# Shaping a minibinder's interface with an HPt domain-containing protein

The target is an HPt domain-containing protein from Eggerthellaceae.

Target sequence: MDHRLQQLETLGIDVETTLKRFCGDADLLMSMLAVLIQEDVLEQLPEALRAKDYRAAESIAHAVKGTAANLGLASLSAQCDALAQAIRTNQLHDAESLASTALASYRTVRAHIAALS

Starting minibinder sequence: MDLVKIFSKVFELMGKLEDPKYDKEEAIKDIKAYVEKLKNYARKTKSKPLMRFLKVQTKYFGVEFDFDN

A model of the two together, with the target as the first chain:
């Protein structure tokens, strides 16, 4: 059994289901998780919000939502979805809080993935 | 280039194959067009992770695609 895959379950990833989407390619799954955290995409969110660049903030949230969902990171995906929806519906007060929640989840995932490498 | 954004778009397009509100043949056509662009981009940038991702995704969804051209 791949020790790294056991560690992913502590992140809440349904590894069996997720790995099927990648044809059993555990190295590809790990590579894509590494891309998610190494590009630091969600870390661009505070500056986008500070600059009131809500189009950029929504774009960041949307991209992380889609990729996280397909990597089995359901909580992070749901948080990014809520953030993107808040921005699209001009609920900008809620957007700050939702962004903070998504960033905390993202940083937790990043710490776990970094520990596996 | 943002691989996270590329992955997100590929997942979105492939998801149309699982969604009954979309015409399957049109979804396959759109997928093949986008995968062709990404194949060329992956070759130009020598991105082995992107090429591997495209091969695995088309295999999983049963979308026939020629990666050798």

Every structure and every effect on binding described here comes from computational prediction, and none is measured.

## Binder helix 3 near the target's R21

Step 1 makes the replacement Y60->Q in the starting design, the initial running best. Binder Y60, in helix 3, rests against the target's K20, R21 and C23. Swapped into the running best, the change is not predicted to alter binding.

Glutamine stays against C23 and forms a hydrogen bond with the backbone of R21. Nearby, binder Q57 gains contact with target F22, while binder K59 loses C23. The new interactions may offset the missing ring. Y60 stays.

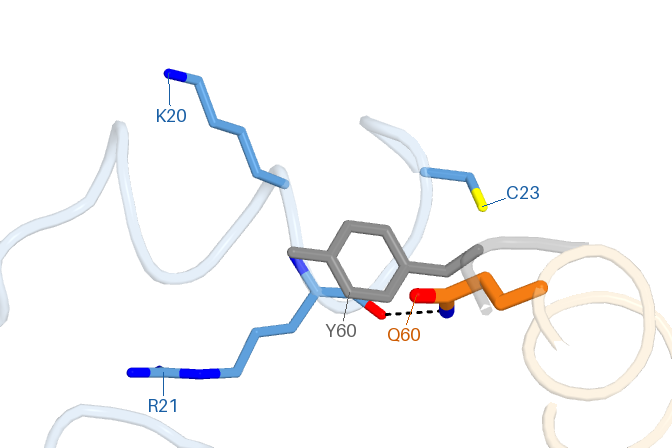
Y60->Q beside target K20, R21 and C23, with the old side chain in gray, the new one in orange and target residues in blue. Here and below, any dashes link polar atoms that lie close in one sampled model; the discussion ignores those that don't recur across predictions.

## The N-terminal loop and the start of helix 1

Step 2 tries M1->E in the binder's opening loop, where methionine only grazes the target's E39. All told, the variant is predicted to bind no differently. Glutamate also makes little contact with E39, so this position probably engages the target too loosely for its charge to matter. M1 is retained.

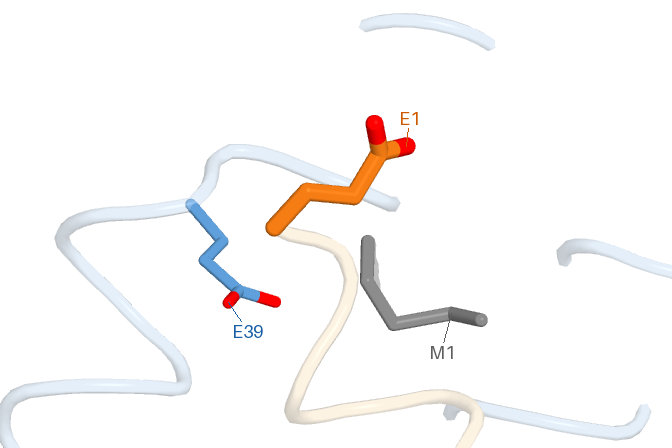
M1->E, shown with target E39.

Step 3 makes the replacement D2->F in the same loop. Binder D2 holds its negative charge close to that of the target's E39. The modelled grip of the variant on the target tightens, and it becomes the running best.

Phenylalanine lies against the target's E39, V41 and Q44. Two explanations are plausible: the replacement removes repulsion between like charges, and it adds a ring that covers target surface. This step alone cannot separate them.

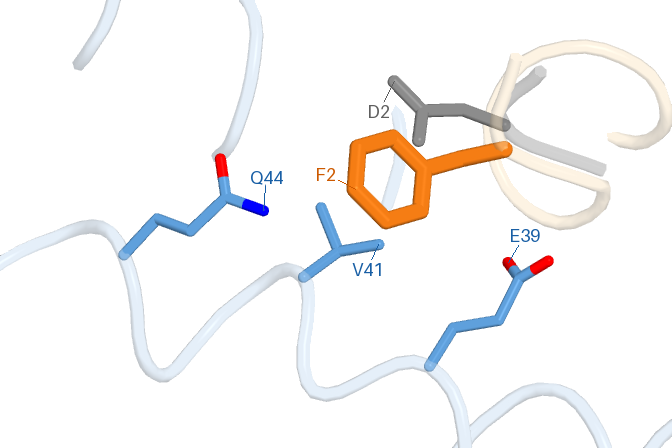
D2->F, shown with target E39, V41 and Q44.

Step 4 tries K5->F near the start of binder helix 1, where lysine touches the target's A63. In this variant, predicted recognition of the target is better, and F5 joins F2 in the running best.

The ring keeps A63 and extends to target S59 and I60, although binder V4 loses contact with target V35 and V41. I60 and A63 offer a nonpolar surface along one face of a helix, which likely suits a broad aromatic ring better than a flexible, charged lysine.

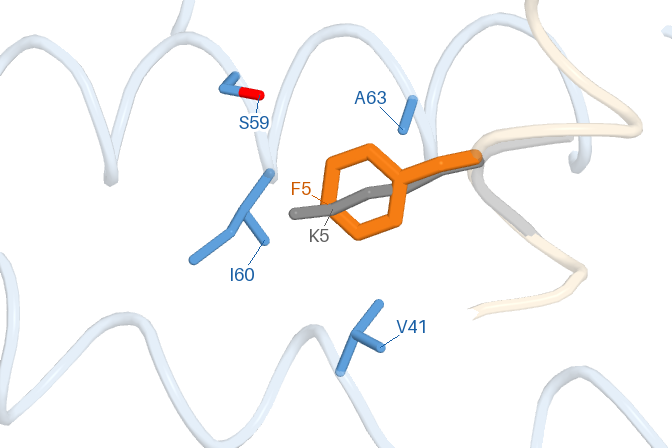
K5->F beside target V41, S59, I60 and A63.

Step 5 tries F2->G, removing the binder side chain that now leans on the target's E39 and V41. In silico, the variant's affinity is on par with the running best, which keeps F2.

Glycine hardly reaches E39, while binder V4 picks up contacts with E39 and V41. Since the ring is dispensable here, the gain in step 3 probably owes more to removing aspartate's charge, though V4 may also be compensating.

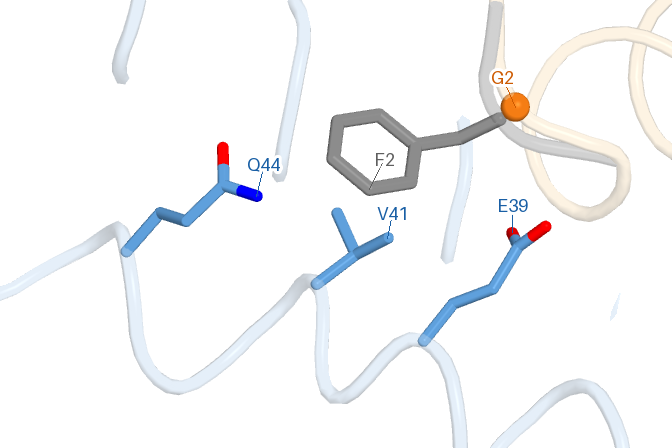
F2->G beside target E39, V41 and Q44.

Step 6 makes the replacement F5->N, where the binder's ring covers the target's S59, I60 and A63. Swapped into the running best, the change is predicted to impair binding, so F5 stays.

Asparagine only brushes A63. Binder F2 regains target Q44, and binder V4 regains target V35 and V41, but these shifts apparently do not make up the difference. Together with step 4, this suggests that position 5 needs a large, mostly nonpolar surface able to reach I60.

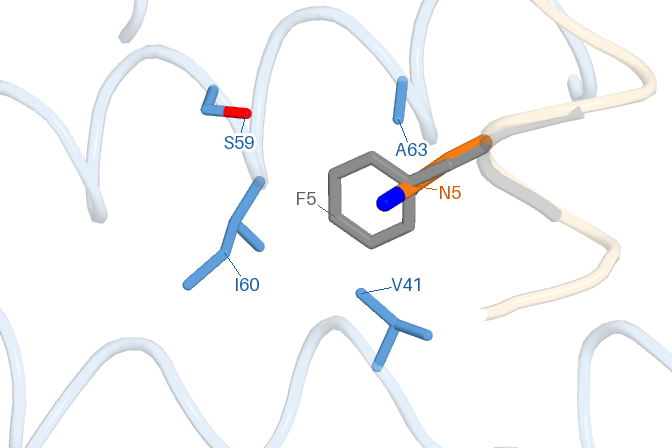
F5->N, shown with target V41, S59, I60 and A63.

## Along the face of binder helix 1

Step 7 tries V4->I. Binder V4 nestles among the target's L36, A63 and V64, and has backbone hydrogen bonds to target E39 and T67. All told, the variant is expected to bind no differently, and V4 remains.

Isoleucine preserves the hydrogen bonds and the contacts with L36 and A63, while trading V64 for target V35. The extra carbon seems to redistribute hydrophobic contact without improving the fit.

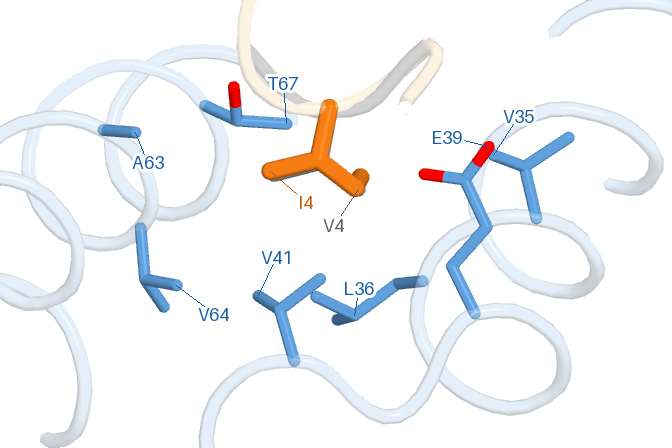
V4->I among target V35, L36, E39, V41, A63, V64 and T67.

Step 8 makes the replacement F7->M, where the binder's ring sits against the target's M32, V35 and T67. The variant's predicted grip neither tightens nor loosens, so F7 is retained.

Methionine holds on to M32 and T67 and reaches target L71 in place of V35. Elsewhere, binder F5 loses target S59, and binder F11 loses target F22 and M32. A flexible nonpolar chain can apparently stand in for the ring despite these shifts.

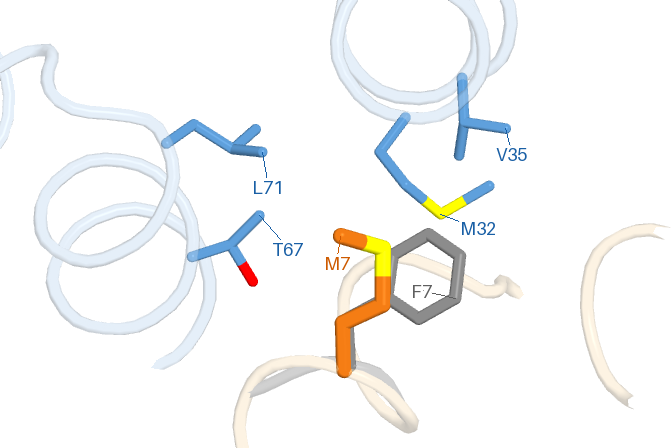
F7->M beside target M32, V35, T67 and L71.

Step 9 tries S8->V. Binder S8 touches the target's A63 and has a backbone hydrogen bond to target T67. In this variant, computed recognition of the target is poorer, and S8 stays.

Valine contacts A63 and target G66, but the hydrogen bond is gone. Because valine branches close to the backbone, it may be too bulky where the helices meet, disturbing the geometry that the bond needs. An added nonpolar contact does not necessarily repay a lost polar one.

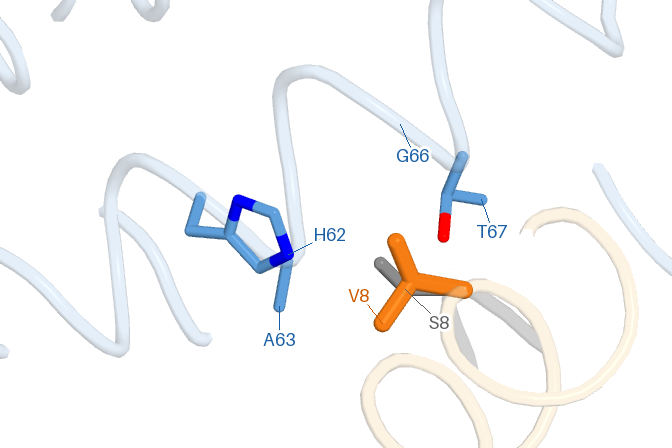
S8->V, shown with target H62, A63, G66 and T67.

Step 10 tries F11->Y, adding a hydroxyl to a binder ring that contacts the target's F22, M32, T67 and N70. In silico, the variant's affinity is level with the running best, which keeps F11.

Tyrosine retains only N70 from that set and meets target R21 and A69 instead. Binder S8 gains contact with target G66 and a hydrogen bond to the backbone of target H62, and binder V4 gains target E39. Meanwhile, binder F5 loses target I60, and binder Y60 loses target C23. These scattered gains and losses may roughly cancel.

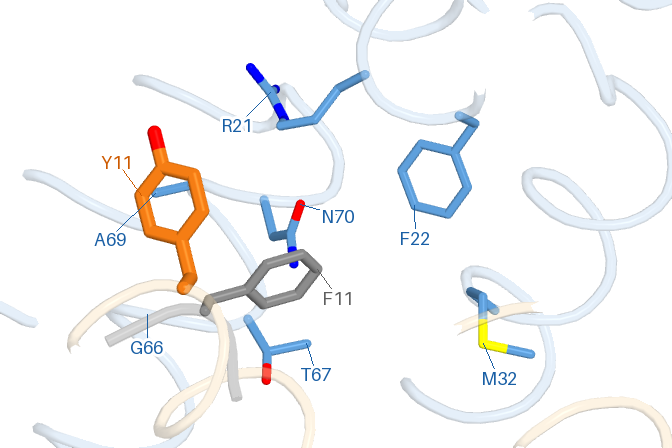
F11->Y among target R21, F22, M32, G66, T67, A69 and N70.

## Around the target's V41

Step 11 makes the replacement F2->P in the binder's loop, where phenylalanine touches the target's E39 and V41. Swapped into the running best, the change leaves predicted binding about the same, and F2 remains.

Proline touches just V41. Phenylalanine, glycine and proline differ greatly in size and flexibility, yet fare alike. All are uncharged, which supports the inference that this position mainly needs to avoid repelling E39.

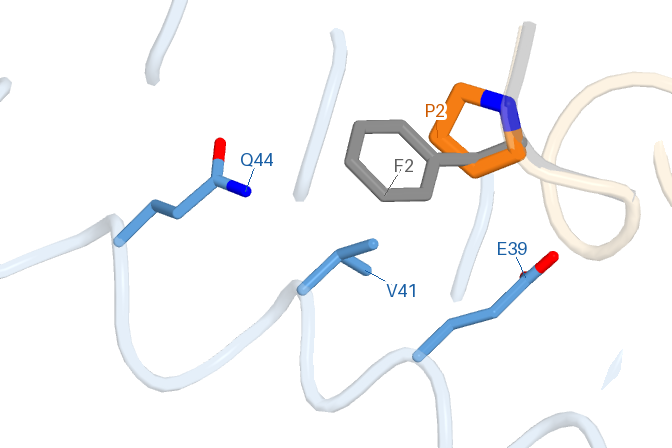
F2->P beside target E39, V41 and Q44.

Step 12 tries F5->Y at the binder ring that spans the target's S59, I60 and A63. All told, the variant binds no differently in the model, so F5 is kept.

Tyrosine maintains I60 and A63 and exchanges S59 for target V41. Both aromatic residues reach I60, whereas lysine and asparagine do not, so covering this patch is likely what counts.

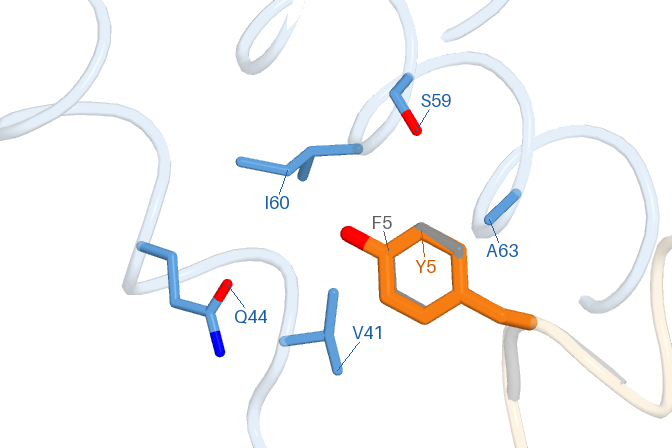
F5->Y, shown with target V41, Q44, S59, I60 and A63.

## Facing the target from R21 to V35

Step 13 makes the replacement P49->V in binder helix 3, where proline only skims the target's L28. The variant's predicted grip on the target tightens, and V49 is carried forward with F2 and F5.

Valine settles against target S31, and this closer contact may explain the gain. Valine also has the backbone NH that proline lacks, which could change how this part of the helix sits. No other replacement here distinguishes the two effects.

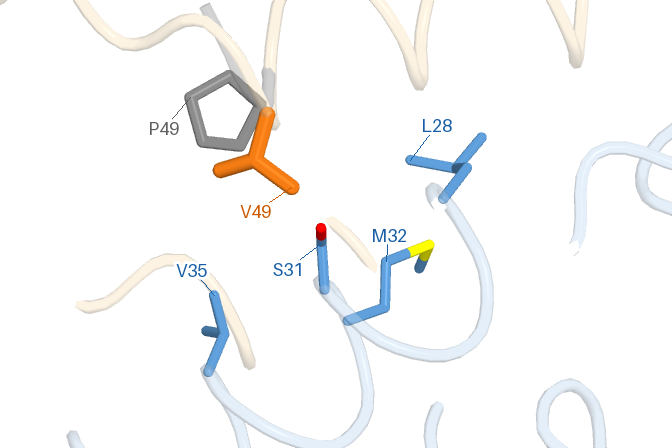
P49->V beside target L28, S31, M32 and V35.

Step 14 tries F7->Y in binder helix 1, where phenylalanine meets the target's M32, V35 and T67. In this variant, modelled recognition of the target is poorer, so F7 stays.

Tyrosine keeps M32 and V35 but loses T67. Binder V4 also shifts, gaining target V41 while losing target L36 and A63. Since nonpolar methionine is tolerated at position 7, the likely problem is the hydroxyl, which needs both room and a hydrogen-bonding partner. The same addition has little effect at positions 5 and 11, so a conservative replacement must be judged site by site.

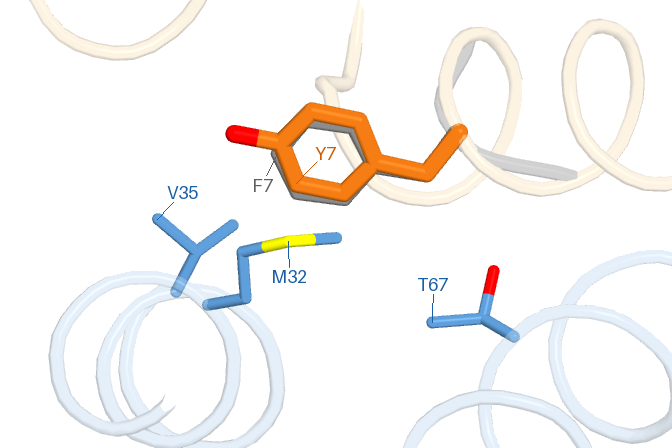
F7->Y, shown with target M32, V35 and T67.

Step 15 tries E18->D farther along binder helix 1, where glutamate forms a salt bridge with the target's R21. In silico, the variant's affinity is on par with the running best, and E18 is retained.

The shorter aspartate has no lasting contact with the target. The bridge therefore seems to contribute little, as is common when charged groups can interact with water instead.

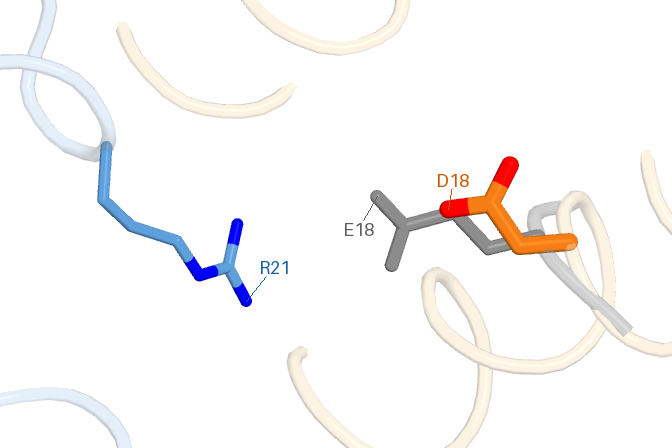
E18->D beside target R21.

Step 16 makes the replacement R52->K in binder helix 3. Arginine forms a salt bridge with the target's D25 and lies against target L28. Swapped into the running best, the change is not expected to alter binding, and R52 stays.

Lysine preserves both interactions, probably because it too carries a positive charge at the end of a long aliphatic chain.

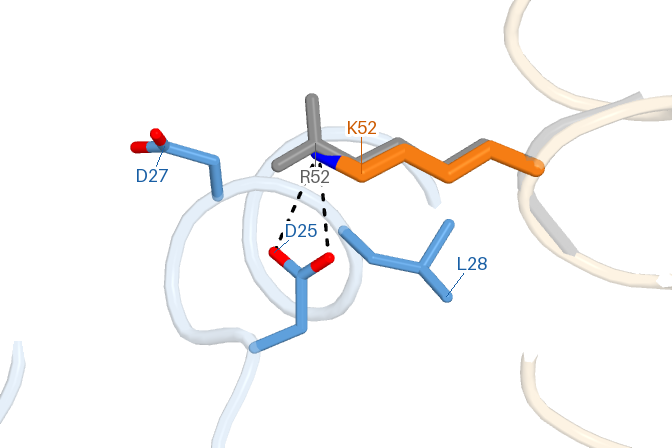
R52->K, shown with target D25, D27 and L28.

## The interface as a whole

The overall best design is D2->F + K5->F + P49->V. It is predicted to bind far better than the start, and its interface is modelled with confidence.

Final sequence: MFLVFIFSKVFELMGKLEDPKYDKEEAIKDIKAYVEKLKNYARKTKSKVLMRFLKVQTKYFGVEFDFDN

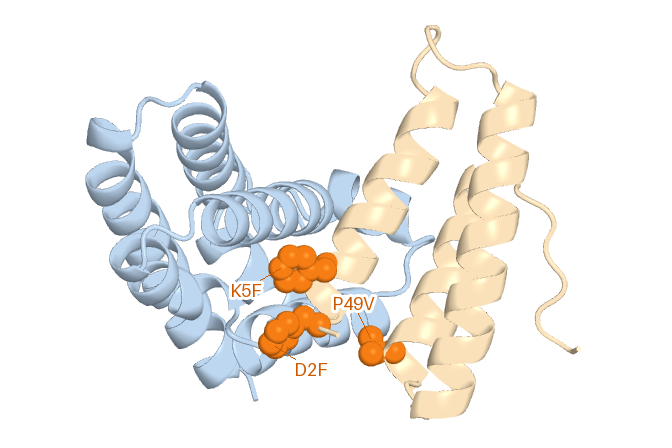
The whole final complex, with the target in pale blue, the binder in pale orange and the side chains from D2->F + K5->F + P49->V as orange spheres.

The predictions favor a largely nonpolar face on binder helix 1. Position 5 does best with an aromatic ring, phenylalanine or tyrosine, over the target's I60 and A63. Position 7 suits phenylalanine or methionine against target M32 and T67. Position 4 accepts valine or isoleucine near target L36, position 8 prefers small serine to valine beside target A63, and position 11 takes either phenylalanine or tyrosine. In the preceding loop, an uncharged residue at position 2 appears sufficient next to target E39.

On binder helix 3, the predictions favor valine over proline at position 49, facing target S31. Either arginine or lysine at position 52 pairs with target D25. The binder's Y60 ring and E18 salt bridge can each be given up with little predicted effect.

The choices to avoid, according to these predictions, are a negative charge at binder position 2, lysine or a short polar side chain at 5, a ring hydroxyl at 7, valine's branched bulk at 8 and proline at 49.